Side-chain swaps in a minibinder against flagellar assembly protein H

The target is flagellar assembly protein H from Microcystis, or possibly one domain of it.

Target sequence: MFGLSDLKQTRVYQEALAEGEERGLERGLERGLERGLERGLEQGLQEGERLVVENLLRVRFGELDSQIQAIISRILQLPPEEFTPLLLHCSKQELLKRFPPEKSPGN

Starting binder sequence: MSPEERADLQVLLAAGRMLGALVKNGMSEEDFEVIMDVAIALVSSPRTAREIRRLFREAVERRRR

Folding the sequences together gives this model.
């Protein structure tokens, strides 16, 4: 399965690990440094996904109006297997229908 | 690592997960190219852009199998 383990094999990932070790922030404990980098990347994954999703929608729809901006966090709650086809193939109206607004006060 | 390197890694990881999703769903090569192009436009480093292109090629190759 193409996933995080494949990304860890990339030169950019491996060089980031080596750079962290070379800079010596967690000197003497290679295992600790590797874990610190992995946690940082996992915590930042949604930030990267948001950037990509926002720009993909901007390419498709031109402008990100308030309706679309309001649902991006909802889209990101899905796993990539579910949200990626939606972002590529659903119209703006279909996306808004699938992710109805949650702004209503009360129940 | 620098803030730029961190941002580039975040985009690389996100692109990789989305490309993996396209492989699993059997999507078109055009769909893979859209993800690649957006991710490349977001990164600061030419080196990271090259790695995104490698991920794209690997994803397309896995789909064809």
């Amino acid at each position: 399965m193409f996933g995080l383990s494949d990304l860890k094999q990339t030169r950019v990932y491996q060089e980031a690990l080596a750079e962290g070790e070379e800079r010596g922030l967690e000197r003497g404990l290679e295992r600790g440094l590797e874990r610190g980098l992995e946690r940082g990347l996992e915590q930042g994954l949604q930030e990267g996904e948001r950037l990509v999703v926002e720009n993909l929608l901007r390419v498709r729809f031109g402008e990100l109006d308030s309706q679309i901006q309001a649902i991006i966090s909802r889209i990101l709650q899905l796993p990539p297997e579910e949200f990626t086809p939606l972002l590529l193939h659903c119209s703006k109206q279909e996306l808004l229908k699938r992710f109805p607004p949650e702004k209503s006060p009360g129940n | 690592m620098s803030p730029e390197e961190r941002a580039d890694l975040q985009v690389l990881l996100a692109a990789g997960r989305m490309l993996g999703a396209l492989v699993k769903n059997g999507m078109s090569e055009e769909d893979f190219e859209v993800i690649m192009d957006v991710a490349i436009a977001l990164v600061s480093s030419p080196r990271t852009a090259r790695e995104i292109r490698r991920l794209f090629r690997e994803a397309v190759e896995r789909r064809r199998r």

All structures and binding effects described here are predicted by computation, and none has been measured.

With D31P+R47L, the binder's predicted hold on the target loosens relative to the starting design. Binder Asp31 lies against target Leu88 and hydrogen-bonds to His89, whereas binder Arg47 has no stable partner. The mutant cannot be placed reliably. Proline may disturb the second helix, but the swaps cannot be judged separately.

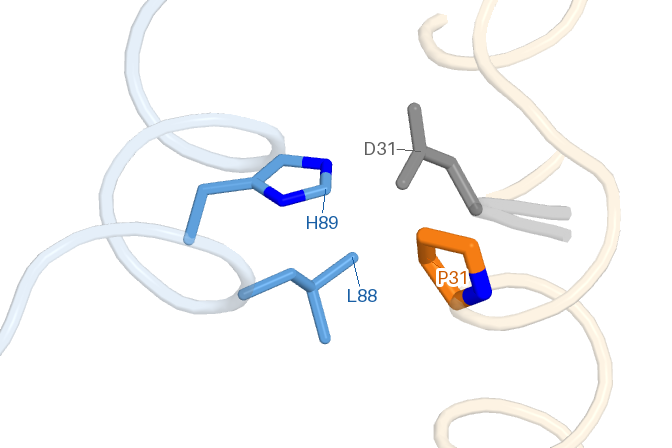
D31P beside target Leu88 and His89, with the old side chain gray, the new one orange and target residues blue. Here and below, any dashes link polar atoms that lie close in one sampled model; the discussion ignores those that don't recur across predictions.

The model suggests that R17W lowers affinity for the target. Arg17, in the binder's first helix, rests against target Leu45 and Pro80 and forms a salt bridge with Glu49. Tryptophan is bulkier and uncharged, although the mutant's position is too uncertain to show which matters.

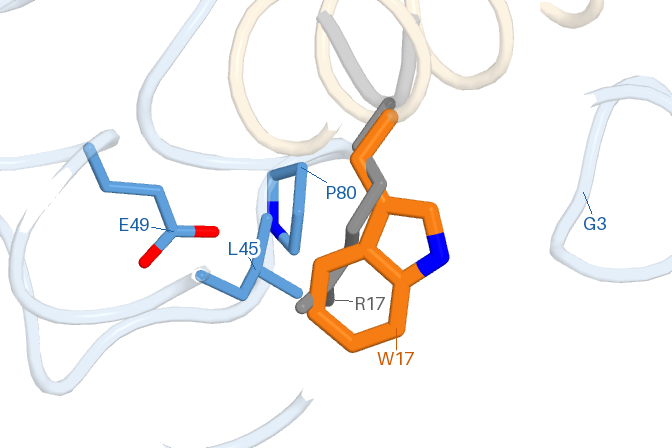
R17W with target Leu45, Glu49 and Pro80.

Introduced into the working design, V11Y produces a large predicted loss in binding. Binder Val11 only grazes target Gly48, Leu51 and Val52. No dependable complex emerges with tyrosine, perhaps because its ring needs more room than this site offers.

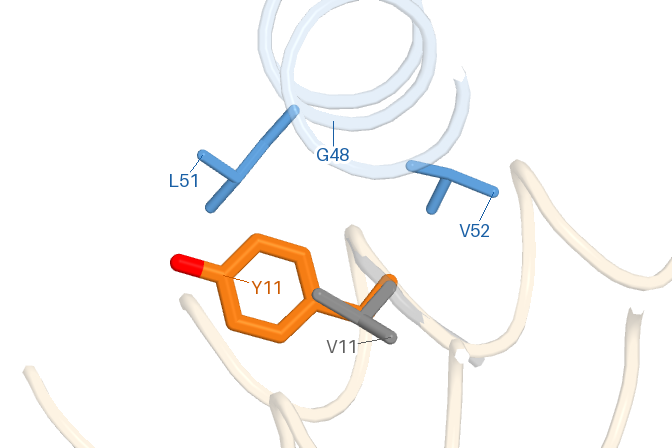
V11Y with target Gly48, Leu51 and Val52.

With V34T, the computed affinity rises sharply, and this mutant becomes the working design. Threonine, similar in shape to valine but more polar, keeps the contact between the binder's second helix and target Leu88. Elsewhere, binder Val38 gains a backbone hydrogen bond to target Asn55, and binder Arg47 meets target Val12. The gain may therefore reflect a resettling of the wider interface.

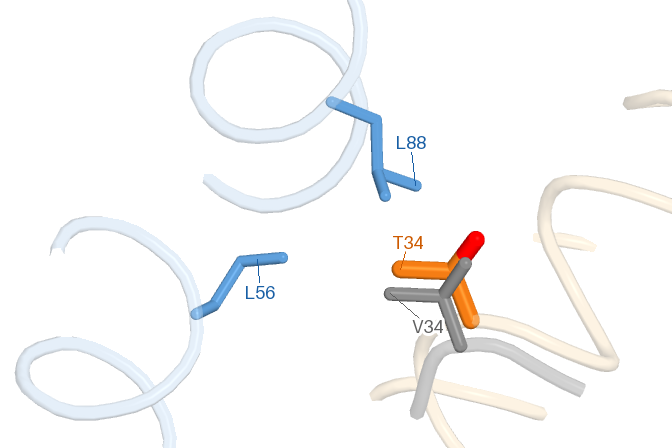
V34T with target Leu56 and Leu88.

The R47E mutant should bind about as well as the working design, and it is not retained. Arg47, in the binder's third helix, now touches target Val12 and forms a salt bridge with Glu15. Glutamate loses both interactions and puts like charges together, so the neutral result suggests that this bridge contributes little.

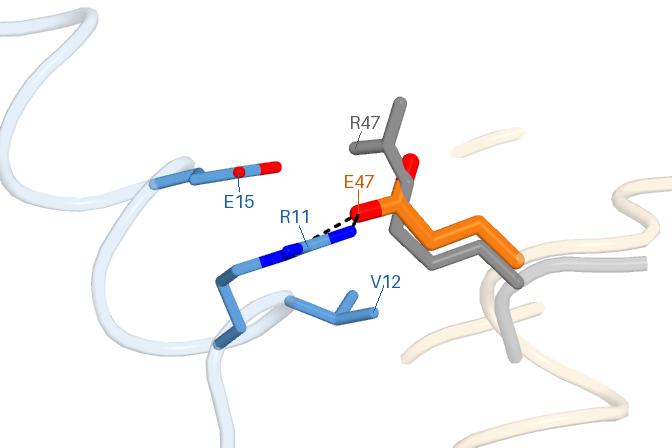
R47E with target Arg11, Val12 and Glu15.

With M1W, the modelled hold on the target loosens greatly. Met1, at the binder's amino terminus, leans on target Ala16. Rigid tryptophan may fit less readily than flexible methionine, but the mutant's placement is too doubtful to confirm this.

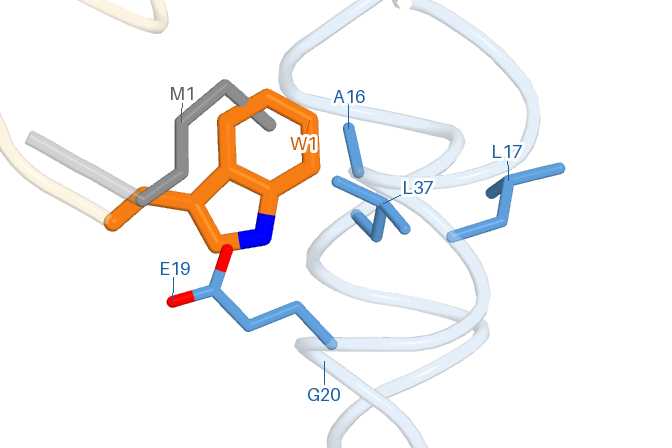
M1W with target Ala16, Glu19 and neighbouring residues.

The model suggests that R17A leaves affinity far lower than before. Alanine still reaches target Pro80 but gives up Leu45 and the Glu49 salt bridge. The binder also loses Val38's hydrogen bond to target Asn55 and Leu55's contact with target Phe2, so the cost in this background may be spread across the interface.

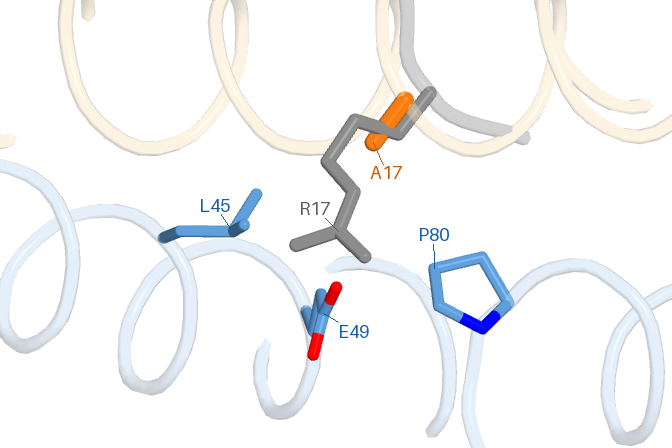
R17A with target Leu45, Glu49 and Pro80.

Introduced into the working design, D31E causes a large computed loss in binding. Glutamate preserves the contact with target Leu88 and the hydrogen bond to His89, and also presses against that histidine. Binder Val38, however, loses its bond to target Asn55. The longer side chain may shift the second helix, though the local contacts do not explain so large a loss.

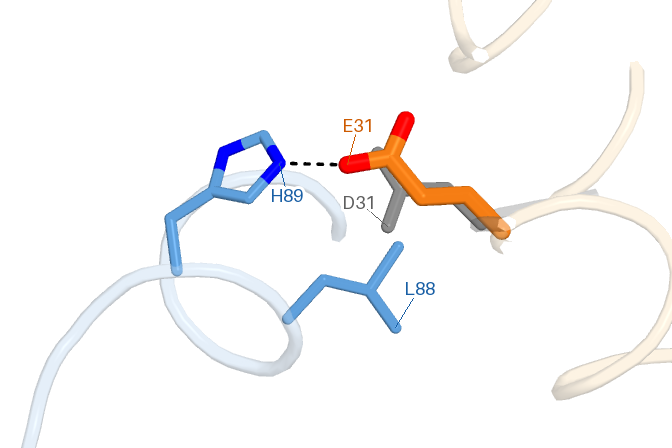
D31E with target Leu88 and His89.

With M18T, predicted affinity falls steeply. Met18, in the binder's first helix, fills a largely hydrophobic patch formed by target Val52, Phe83 and Thr84. The mutant has no well-defined binding position, plausibly because threonine is too short and polar to fill that patch.

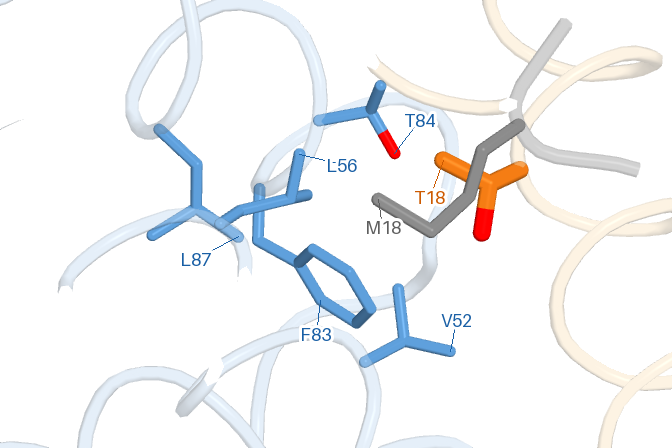
M18T with target Val52, Phe83, Thr84 and neighbouring residues.

The Q10I mutant should bind less tightly than the working design. Binder Gln10 sits against target Gly44 and hydrogen-bonds to Glu47, and isoleucine trades that bond for contact with Leu41. Binder Leu9 gains contact with target Val12, but binder Arg62 loses target Phe2 and Asp6, and the Val38 hydrogen bond disappears. Added hydrophobic contact apparently fails to cover these losses.

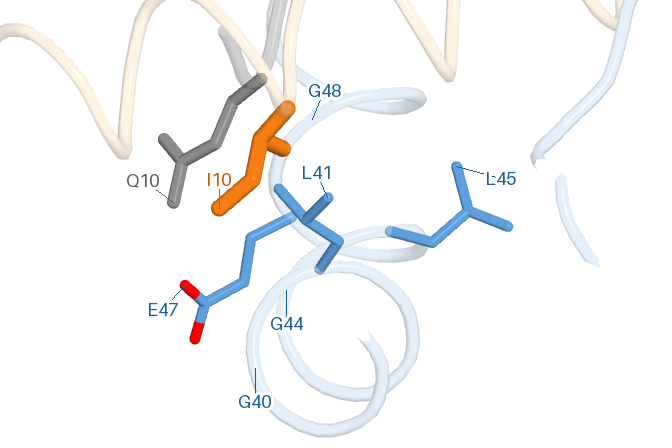
Q10I with target Leu41, Gly44, Glu47 and neighbouring residues.

With M18H+D31E, the predicted hold on the target loosens markedly. Polar histidine replaces methionine at the target's Val52 and Phe83 patch, while the acid facing target His89 is lengthened. The complex is poorly defined, and since D31E is already costly alone, histidine's share is unknown.

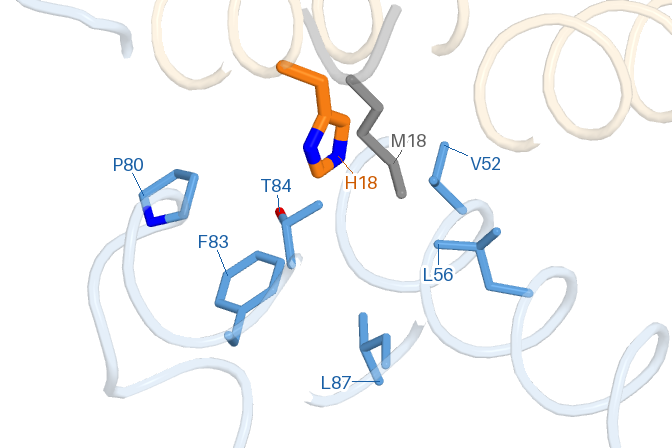
M18H with target Val52, Phe83, Thr84 and neighbouring residues.

The model suggests that Q10N leaves affinity higher than before, and the swap joins V34T in the working design. Asparagine retains both the contact with target Gly44 and the hydrogen bond to Glu47. A shorter amide may make that bond with less loss of flexibility, although the unchanged contacts cannot establish this.

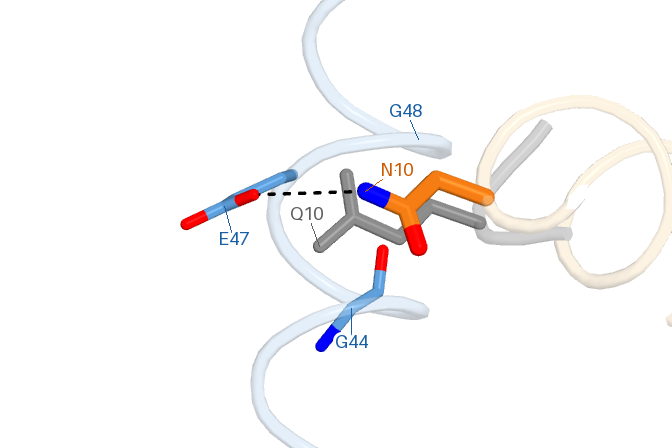
Q10N with target Gly44, Glu47 and Gly48.

Introduced into the working design, A21G produces a large predicted loss in binding. Binder Ala21 nestles against target Pro80 and Glu81, whereas glycine merely brushes Glu81. Among other shifts, binder Met27 leaves target Pro85, and binder Glu5 approaches the like-charged target Glu19. Removing the methyl group probably costs both close packing and helix stability.

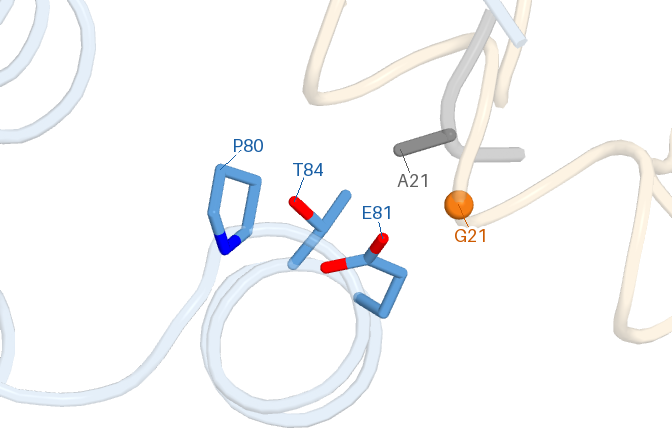
A21G with target Pro80, Glu81 and Thr84.

With K24Y, the modelled affinity falls sharply. Binder Lys24 forms a salt bridge with target Glu81, while tyrosine touches Glu81 and target Met1 without pairing charges. Binder Ile35 also loses target Leu88, and the Val38 hydrogen bond breaks. A positive charge appears to suit this end of the first helix better than an aromatic ring.

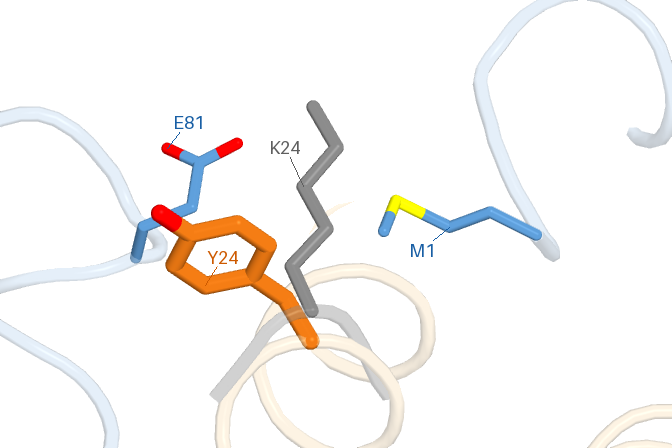
K24Y with target Met1 and Glu81.

The V38I mutant should bind about as well as the working design, which keeps valine. Isoleucine maintains contact with target Val52, Asn55 and Leu56 and reaches Val59, but loses the backbone hydrogen bond to Asn55. The changes may cancel, or that bond may matter little by itself.

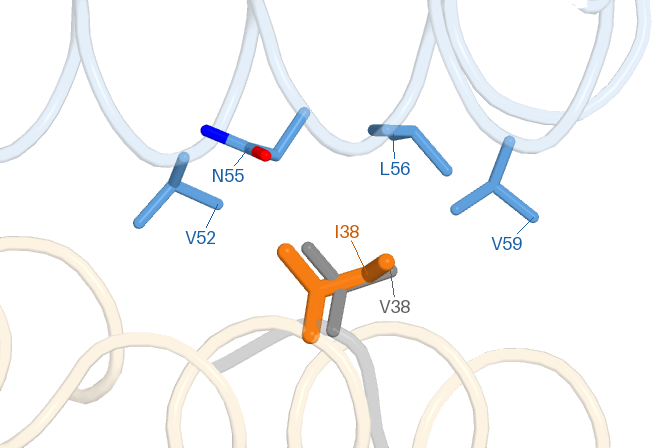
V38I with target Val52, Asn55, Leu56 and Val59.

With R17K, the computed hold on the target loosens greatly. Lysine keeps the charge that arginine offers target Glu49 but lacks its reach and flat guanidinium group. No reliable arrangement emerges, and positive charge alone appears insufficient here.

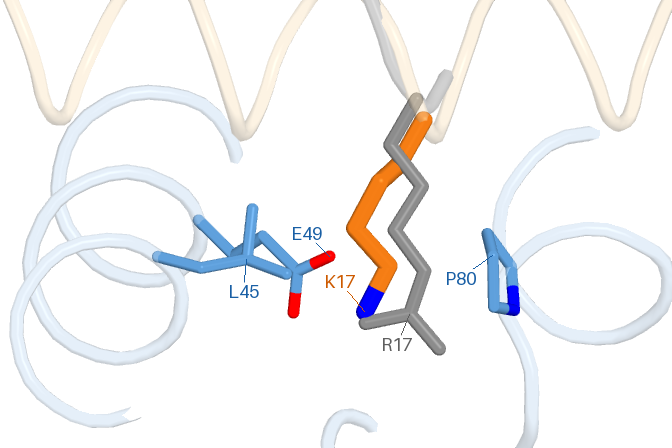
R17K laid onto the earlier design's pose, with target Leu45, Glu49 and Pro80.

The model suggests that R17A+N25A raises affinity, and both swaps enter the working design. Binder Ala17 only skims target Leu45, Glu49 and Pro80, and Ala25 gives up asparagine's hydrogen bond to the target Glu81 backbone. Binder Lys24 and Met27 also lose packing against target Glu81 and Pro85, respectively. These losses do not explain the gain, though alanine may stabilize the helix. R17A alone fared far worse before Q10N was present, and N25A is never tested alone, so neither swap can take the credit.

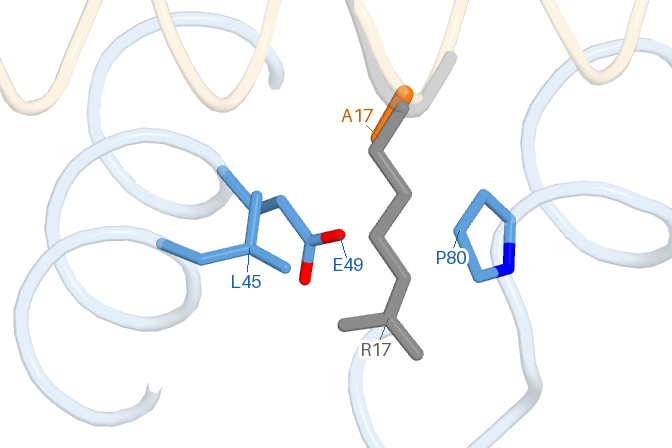
R17A with target Leu45, Glu49 and Pro80.

Introduced into the working design, L55Q brings a large predicted loss in binding. Leu55, in the binder's third helix, only lightly touches target Phe2, and glutamine finds no lasting partner. Binder Glu58, Ala59 and Arg62 all lose Phe2 as well, suggesting that leucine helps maintain the surface receiving this ring.

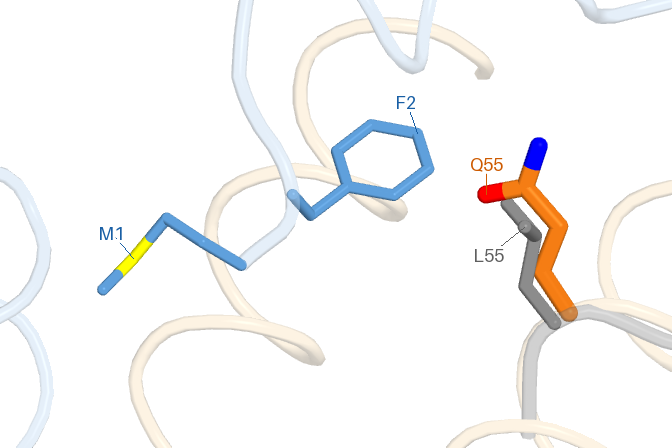
L55Q with target Met1 and Phe2.

The best design overall carries Q10N+R17A+N25A+V34T. It is predicted to bind far more tightly than the starting design, and its interface is modelled with confidence.

Final binder sequence: MSPEERADLNVLLAAGAMLGALVKAGMSEEDFETIMDVAIALVSSPRTAREIRRLFREAVERRRR

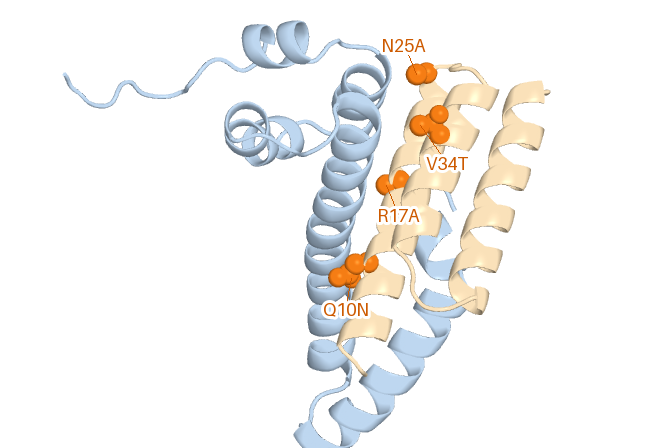
The final complex, with the target pale blue, the binder pale orange and side chains that differ from the start as orange spheres.

The predictions favor a mostly hydrophobic interface built on the binder's first two helices. Long, nonpolar Met18 suits target Val52 and Phe83, small Ala21 fits against Pro80, and valine or isoleucine at binder position 38 covers Val52 and Leu56. Binder Leu13, Ala14, Leu22, Ile35 and Leu42 extend this surface, though they are never varied. In the third helix, leucine is preferred to glutamine at position 55, near target Phe2.

Around this core, the predictions favor specific polar side chains on the binder: asparagine at 10 for target Glu47, lysine at 24 for Glu81, aspartate at 31 for His89, and threonine at 34 beside Leu88. Position 47 tolerates either charge. Position 17 prefers arginine to the single replacements tried, yet accepts alanine alongside Asn10 and Ala25. The predictions argue against large aromatics at binder positions 1, 11, 17 and 24, threonine at 18, glycine at 21 and a longer acid at 31.